Mutations in a minibinder against a DUF3037 family protein

A tryptophan, set beside a phenylalanine and a methionine, is the most distinctive residue of this site on a DUF3037 family protein from Actinomycetes. The site also includes a valine-containing loop and several arginines and glutamates. The sequence used may be one domain of the protein.

Target: MSTLAYQYVVLRAVPRIEREEFVNIAVVLHCKESNYLALRSGPWRERVLALDPAADTGAIARSLEGVAQVCAPPDGHFASEMTTSERFGWLAAPRSVVVQPGPAHGGTTADPVAQLTALCSEYVDVPRDS

Starting binder: SKKALKKLIKLLKKVIKKIIKFLKQLASGKASKEEQEKSLNEVADAINEIEEALMKGKFDPKASQKILQSVVKIFHFLVKLFKEANQ

The predicted pose of the binder on its target:
């Protein structure tokens, strides 16, 4: 009854194209029924720089800011007239080579906000010793 | 706007120029793996500039998405060529 279908992509920073290495930096989750589309990022800067000390973390940060604006566009933004489904489609499609979306996944949840937090913790956050 | 369109055209020309440079390096057989890597990453940087310009320029979202999907598809093909040349 309170179970909502959702879809998500994990966003990846790709600092060295030729090495096929990436760092998960954020999750974007869409739930059509609740009209929910949001981005959650975690600590990525140090991991990206460990992989490539010359990485342009400014470009990565600007790309994430652009994603956040597509999730919640201000008035006059190119995405402001798009539905959340259309905006998720934009974010999940190939559009950048520096910050790339991974495959789309789906599931059901009672709480899309909590689900996004949980997914970001699982994919993006650095595991603590336990 | 005409200013945003002129900038987009300039950036598209830049991507094409960087792609041609990379392909010439592969075809010559004389460029090192490191030189090829540098040129490939320059293409990636140019594509990132196009994405930023499209998002700021208030272009039609569907047209912008088609442009970006096209250049990203080309880029992934270039990566495939790079890997084949250096296998």
């Amino acid at each position: 009854m309170s179970t909502l279908a959702y879809q998500y992509v994990v966003l990846r920073a790709v600092p060295r194209i030729e090495r096929e290495e990436f760092v998960n930096i954020a999750v974007v989750l869409h739930c059509k029924e609740s009209n929910y589309l949001a981005l959650r990022s975690g600590p990525w800067r140090e991991r990206v720089l460990a992989l490539d000390p010359a990485a342009d973390t400014g470009a990565i940060a600007r790309s994430l800011e652009g994603v956040a604006q597509v999730c919640a566009p201000p008035d006059g933004h190119f995405a402001s007239e798009m539905t959340t489904s259309e905006r998720f489609g934009w974010l999940a499609a190939p559009r950048s080579v520096v910050v790339q979306p991974g495959p789309a996944h789906g599931g059901t949840t009672a709480d899309p906000v909590a689900q996004l937090t949980a997914l970001c913790s699982e994919y993006v956050d650095v595991p603590r010793d336990s | 706007s005409k200013k945003a369109l002129k900038k987009l055209i300039k950036l598209l020309k830049k991507v094409i120029k960087k792609i041609i440079k990379f392909l010439k390096q592969l075809a010559s057989g004389k460029a090192s793996k490191e030189e090829q890597e540098k040129s490939l990453n320059e293409v990636a940087d140019a594509i990132n500039e196009i994405e930023e310009a499209l998002m700021k320029g208030k272009f039609d979202p569907k047209a912008s998405q088609k442009i970006l999907q096209s250049v990203v598809k080309i880029f992934h093909f270039l990566v495939k060529l790079f890997k084949e040349a250096n296998q």

All structures and binding effects described here come from computation, and none is an experimental observation. The 87-residue binder faces the target with helices 2 and 3, which a short loop joins. Each trial mutates the reference, meaning the best design so far, which at first is the starting binder.

Trial 1. E37→D shortens a helix 2 glutamate that lies against the like-charged target E18, and K83→N replaces a helix 3 lysine that forms a salt bridge with target E20. The variant is predicted to bind worse. D37 remains close to E18, while N83 hydrogen-bonds to the E18 backbone. The binder's E52 also loses its salt bridge to target R62. The pair probably gives up attraction without relieving repulsion.

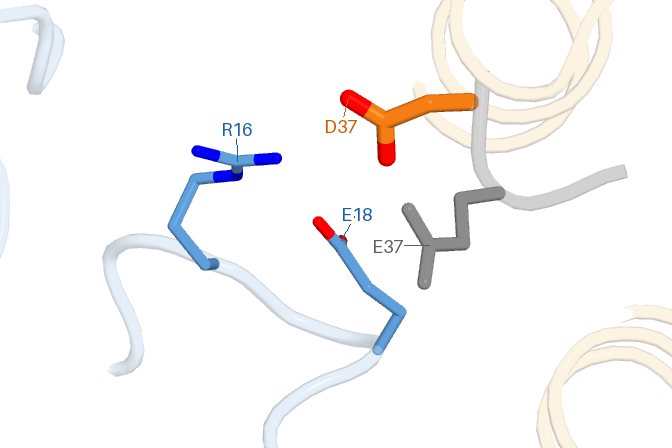
E37→D with target R16 and E18; in the close-ups, the old side chain is gray, the new one orange and target residues blue. Each close-up shows one of several predicted models, with close polar atoms joined by dashes; the text counts only contacts that most of the models share.

Trial 2. Both mutations fall in helix 2: A44→V, where alanine packs on target I17 and V97, and M55→E, where methionine rests on target G66 and F78. This design is far inferior by the score, and the model cannot place it reliably on the target. A carboxylate in the methionine's nonpolar surroundings is a plausible cause, although the branched valine may contribute.

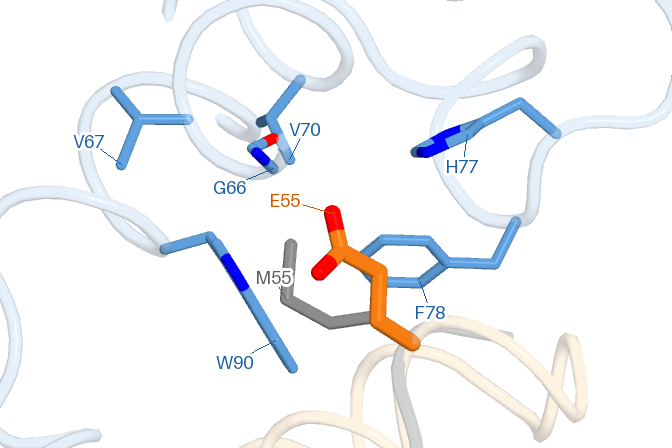
M55→E, superposed on the reference pose, with target G66, V67, V70, H77, F78 and W90.

Trial 3. In helix 3, F75→V removes a ring that lies on target I17 and V97, and H76→R replaces a histidine that grazes target Q100. Predicted binding is better, and the variant becomes the reference. V75 keeps the V97 contact, R76 only skims target P94, and the binder's L40 and V79 now reach I17. Binder Q65 loses its hydrogen bond to the target G89 backbone. The smaller valine may let both helices settle around I17, but neither mutation is tested alone.

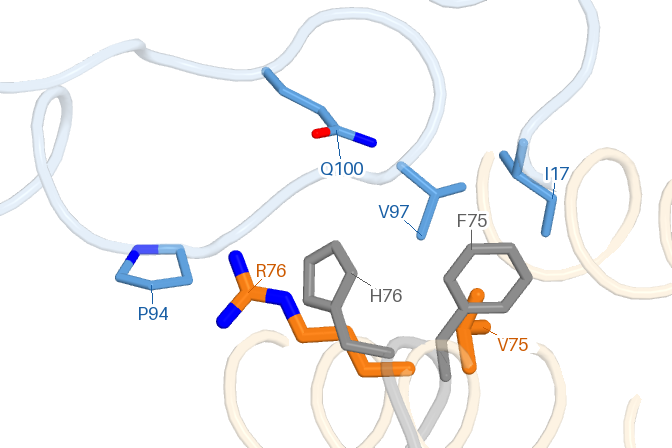
F75→V and H76→R with target I17, P94, V97 and Q100.

Trial 4. N41→H replaces a helix 2 asparagine that hydrogen-bonds to target E18 and the I17 backbone, while G57→S alters a loop glycine with no lasting target contact. The score is essentially unchanged, and the reference stays. H41 keeps a hydrogen bond to E18 and packs on target R16 and E18, and S57 brushes target F78. The new packing may offset the lost backbone bond.

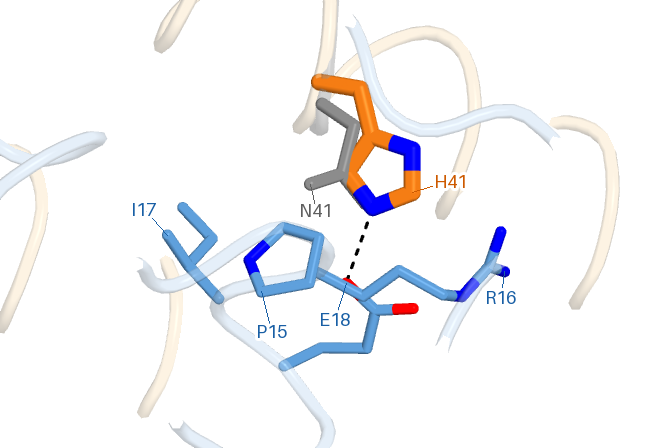
N41→H with target P15, R16, I17 and E18.

Trial 5. E51→L removes a helix 2 glutamate that pairs with target R95 and hydrogen-bonds to target S96. It comes with K83→H, at the lysine paired with target E20. The design is predicted to bind far worse, and no dependable binding geometry emerges. Leucine has no charge and histidine is usually neutral, so the likely cause is the loss of salt bridges in two separate parts of the interface.

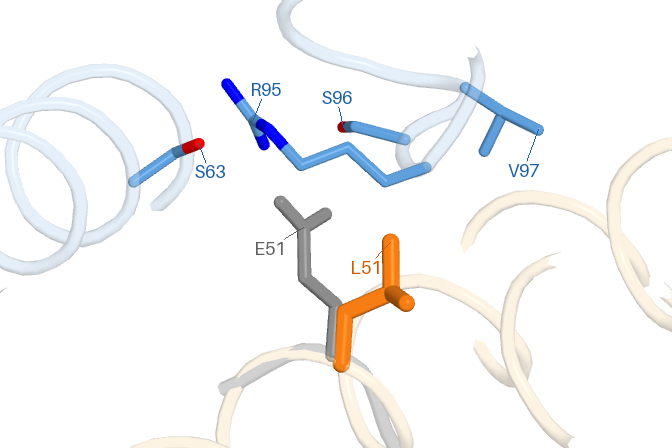
E51→L, superposed on the reference pose, with target S63, R95, S96 and V97.

Trial 6. The single mutation L54→K changes a helix 2 leucine that only grazes target F78. By the score, the variant is inferior. K54 packs on target W90, and binder M55 gains contact with target V67 and V70, but binder L68 leaves W90 and R95. The lysine appears to displace a better nonpolar partner for the tryptophan, and the leucine may also have supported the binder's own core.

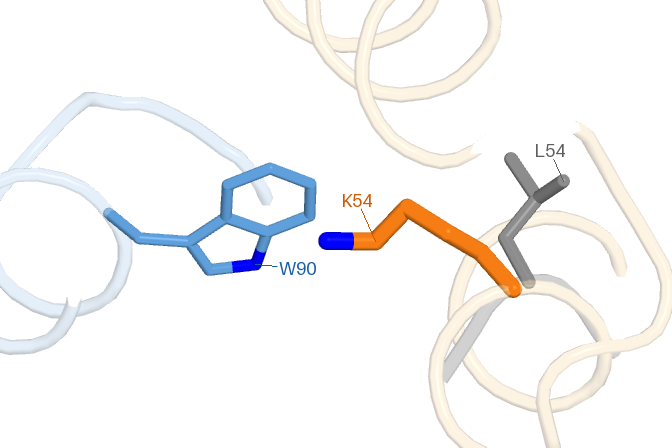
L54→K with target W90.

Trial 7. Two helix 3 side chains shrink: Q69→N, at a glutamine lightly touching target A93 and P94, and F82→I, at a ring packed on target E18. Predicted binding is about the same, and neither mutation is kept. N69 and I82 make only glancing contact with P94 and E18, respectively. Binder K58 gains a hydrogen bond to the target G76 backbone, which may balance the loss of the salt bridge from binder E52 to target R62.

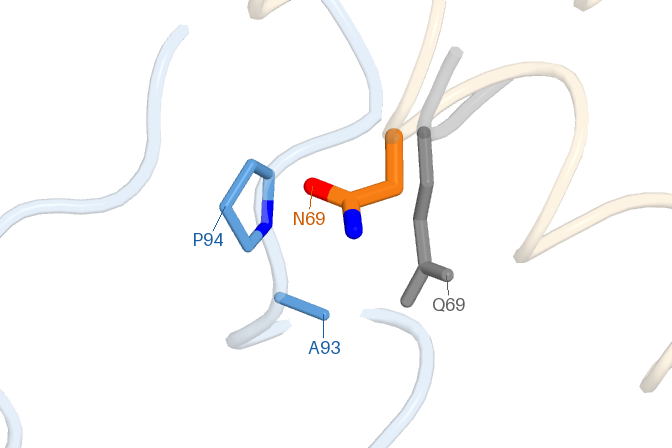
Q69→N with target A93 and P94.

Trial 8. E52→Q neutralizes the helix 2 partner of target R62, and L68→I reshapes a helix 3 leucine lying on target W90 and R95. The pair is inferior by the score. I68 keeps both contacts, whereas Q52 scarcely reaches target R62 and G66, and binder D45 comes near the like-charged target D56. The missing salt bridge is a reasonable suspect, though trial 7 loses it without a net penalty, and isoleucine also suits a helix less well than leucine.

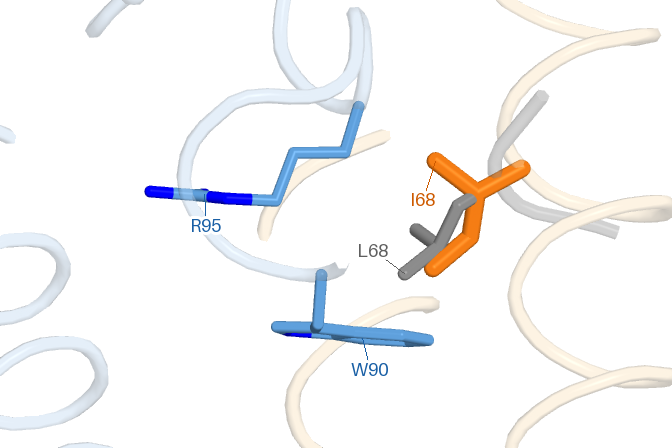
L68→I with target W90 and R95.

Trial 9. In helix 2, I47→F enlarges a residue that has no persistent target contact in this reference, and M55→Q replaces the methionine now lying on target G66 and W90. The model predicts worse binding. F47 finds no partner on the target, and Q55 packs on target F78 instead of G66 and W90. Glutamine has roughly the reach of methionine, but its polar amide probably fits this patch poorly. An effect of F47 within the binder cannot be excluded.

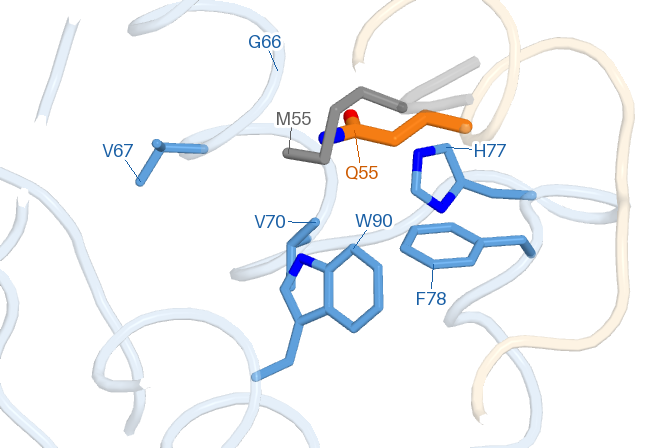
M55→Q with target G66, V67, V70, H77, F78 and W90.

Trial 10. G57→A adds a methyl group to the loop glycine, still without a regular target contact, and V72→D replaces a helix 3 valine packed on target P94, R95 and S96. The result is inferior by the score. A57 just reaches target F78. D72 packs on R95 and hydrogen-bonds to the side chain and backbone of S96, while binder V75 shifts from target V97 to S96. The new bonds may not repay the cost of partly burying a charge.

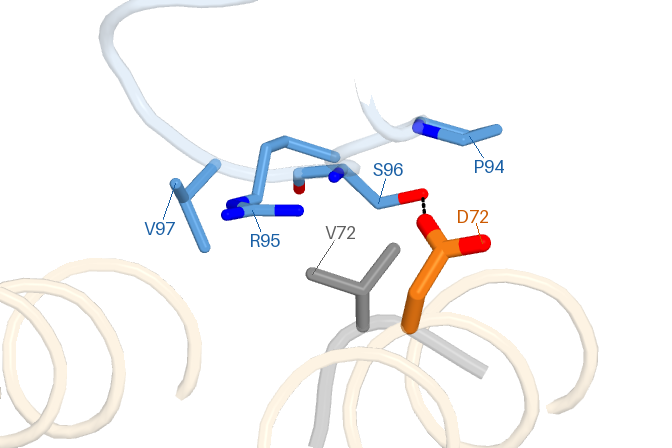
V72→D with target P94, R95, S96 and V97.

Trial 11. V72→T, on its own, changes the same valine on target P94, R95 and S96. This variant is superior by the score and is the new reference. T72 stays on R95 and hydrogen-bonds to the S96 backbone. In helix 2, I47 gains contact with target V97, M55 with target V67, and N48 bonds to target S63. Threonine keeps the shape of valine and probably satisfies a backbone polar group without the burden of aspartate's charge.

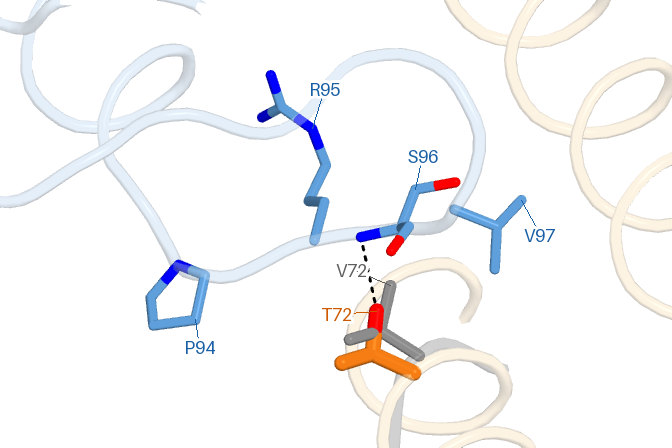
V72→T with target P94, R95, S96 and V97.

Trial 12. A44→N replaces the helix 2 alanine on target I17, and E52→K reverses the charge of the glutamate paired with target R62. Predicted binding is far worse. N44 still packs on I17, but K52 now sets a positive charge beside R62, and the three helix 2 contacts gained in trial 11 disappear. Repulsion plausibly pushes this helix out of position, with an unknown contribution from N44.

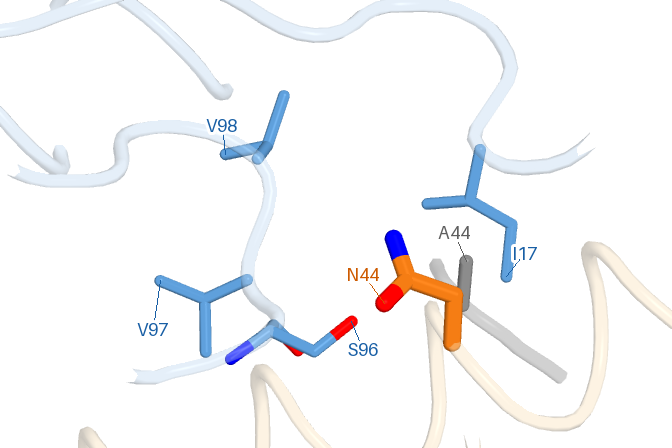
A44→N with target I17, S96, V97 and V98.

Trial 13. Arginines enter at two positions: E52→R, at the salt bridge to target R62, and F59→R, at a loop phenylalanine that brushes target F78. The design is predicted to bind worse. R52 packs on target R62 and S63 but brings like charges together, and R59 remains marginal to the interface. Alongside trials 8 and 12, this suggests that position 52 prefers an acid, although each of these trials includes a second mutation.

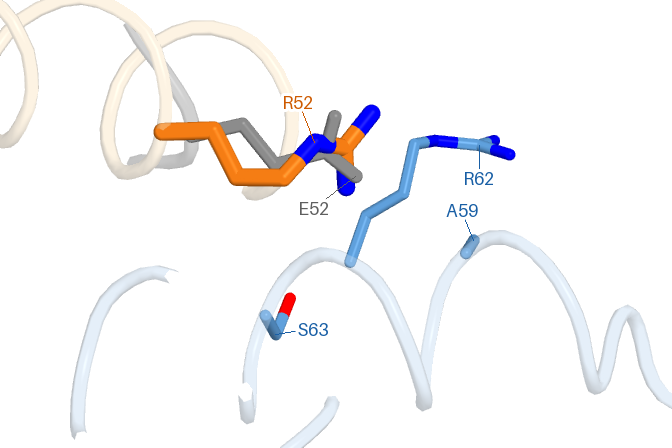
E52→R with target A59, R62 and S63.

Trial 14. M55→A truncates the helix 2 methionine, which now covers target G66, V67 and W90 and makes a backbone hydrogen bond to target H77. K83→I removes the helix 3 salt bridge to target E20. The score marks the variant as far inferior, and its position on the target is uncertain. Alanine cannot fill the methionine's space and isoleucine cannot pair with a glutamate, so both ends of the interface are probably weakened.

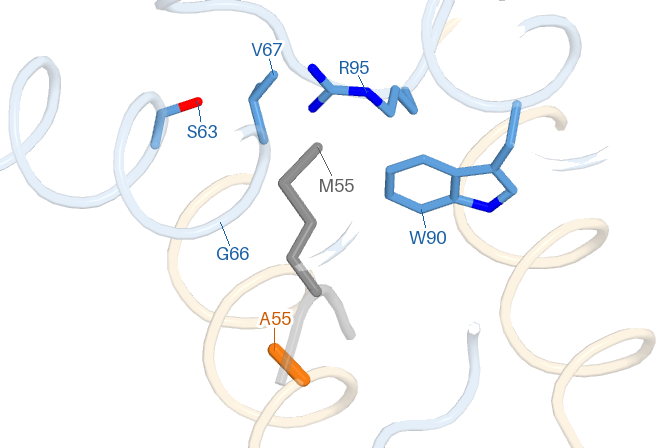
M55→A, superposed on the reference pose, with target S63, G66, V67, W90 and R95.

Trial 15. S64→A removes only the hydroxyl from a helix 3 serine at the edge of target F78 and W90. Worse binding is predicted. A64 packs on W90, but binder M55 trades target V67 for F78 and loses its backbone bond to H77, and binder E52 no longer packs on R62. The serine may help to position its neighbours, though the contacts do not show how.

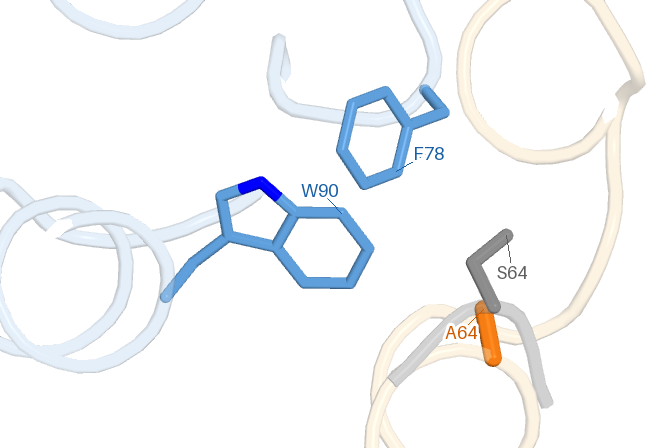
S64→A with target F78 and W90.

Trial 16. G57→N changes the loop glycine, whose backbone in this reference hydrogen-bonds to that of target F78. F82→K replaces the helix 3 ring on target E18. The pair is far inferior by the score. N57 loses the backbone bond, and K82 makes no lasting contact despite the nearby acid. A new salt bridge from binder E37 to target R19 does not compensate. Serine is tolerated at 57 in trial 4, so glycine may matter chiefly once the backbone bond has formed.

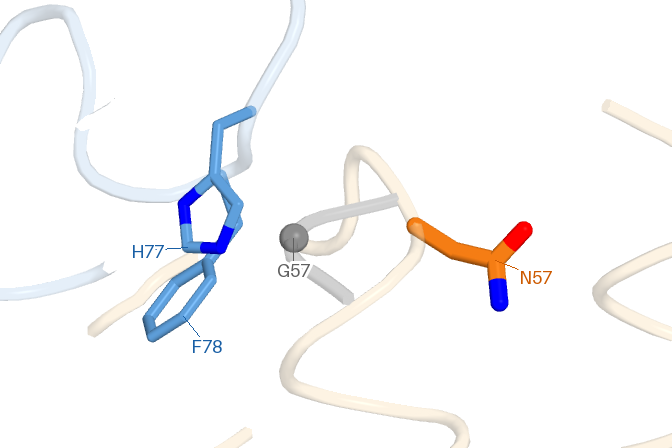
G57→N with target H77 and F78.

Trial 17. G57→V alters the same glycine bonded to target F78, and T72→Y replaces the helix 3 threonine that packs on target R95 and bonds to the S96 backbone. The variant is predicted to bind far worse. V57 only brushes F78, and Y72 packs on target P94 and R95. Both hydrogen bonds are gone, as is one from the backbone of binder P61 to target W90. Added bulk probably obstructs close approach at one or both positions.

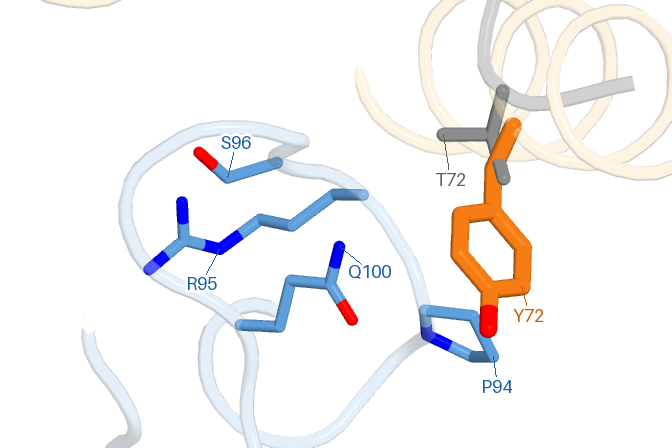
T72→Y with target P94, R95, S96 and Q100.

Trial 18. A44→R lengthens the helix 2 alanine on target I17, and F82→Y adds a hydroxyl to the helix 3 ring on target E18. The design is superior by the score and replaces the reference. R44 packs on target I17, V97 and V98 and hydrogen-bonds to the backbones of V14 and P15, while Y82 stays on E18. Binder N48 switches its hydrogen bond from target S63 to the V98 backbone, and binder I47 leaves V97. Arginine seems to span two target loops, which the shorter valine and asparagine probably cannot do, but its effect is not separated from that of Y82.

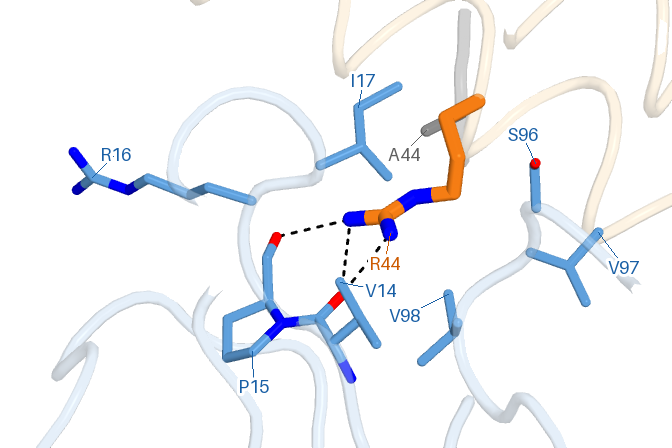
A44→R with target V14, P15, R16, I17, S96, V97 and V98.

Trial 19. N41→D puts a charge on the helix 2 asparagine that packs on target R16 and hydrogen-bonds to E18 and the I17 backbone. Predicted binding hardly changes, and the reference is retained. D41 loses these interactions and sits near the like-charged E18, while binder R44 and N48 lose their bonds to the backbones of target V14 and V98. The contacts do not explain why this costs so little.

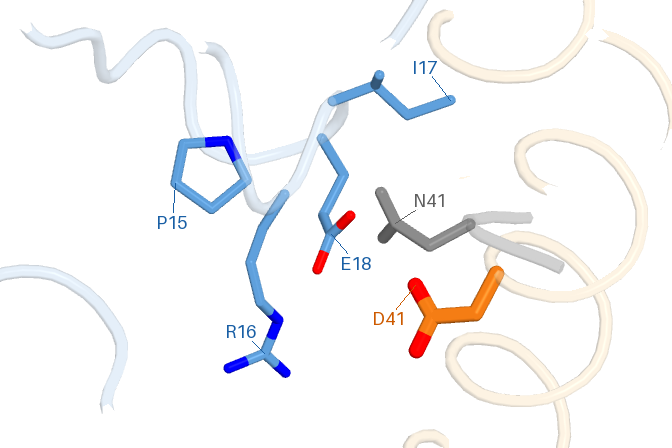
N41→D with target P15, R16, I17 and E18.

The best design overall is that of trial 18, which carries A44→R, V72→T, F75→V, H76→R and F82→Y. It is predicted to bind far better than the starting binder, and its interface is modelled with confidence.

Final binder: SKKALKKLIKLLKKVIKKIIKFLKQLASGKASKEEQEKSLNEVRDAINEIEEALMKGKFDPKASQKILQSVTKIVRFLVKLYKEANQ

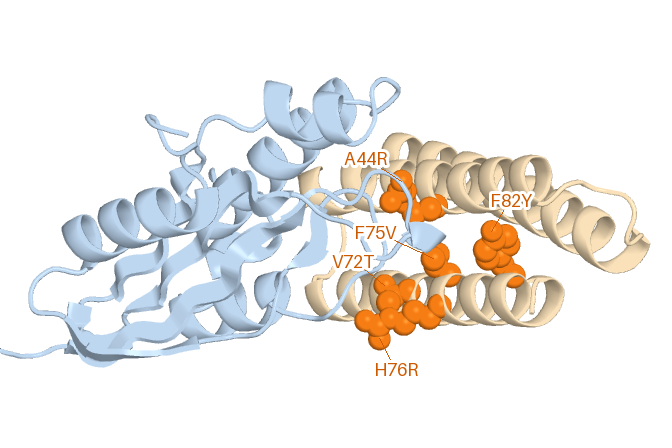
The final complex, with the target pale blue, the binder pale orange and side chains that differ from the start shown as orange spheres.

The predictions favor a binder that covers two nonpolar patches and matches the charges around them, although many of these preferences rest on paired mutations. Around target W90 and F78, they favor a long nonpolar side chain at binder position 55, supported by P61 and L68, with L54 and S64 left in place and glycine at 57 for backbone contact. Around target I17, V97 and V98, they favor aliphatic residues at binder positions 40, 75 and 79, and an arginine at 44 that reaches the target backbone. Position 72 does best with a small, neutral threonine against target R95, although its hydrogen bond to S96 is not evident in the final model. An aromatic ring at 82 suits target E18, and position 41 tolerates several polar residues.

The favored charge pairs are binder E51 with target R95, binder E52 with target R62, and binder K83 with target E20. The predictions argue against removing several of these together, placing a positive charge at 52 or 54, making 55 short or polar, and introducing bulk at 57 or bulk or an acid at 72.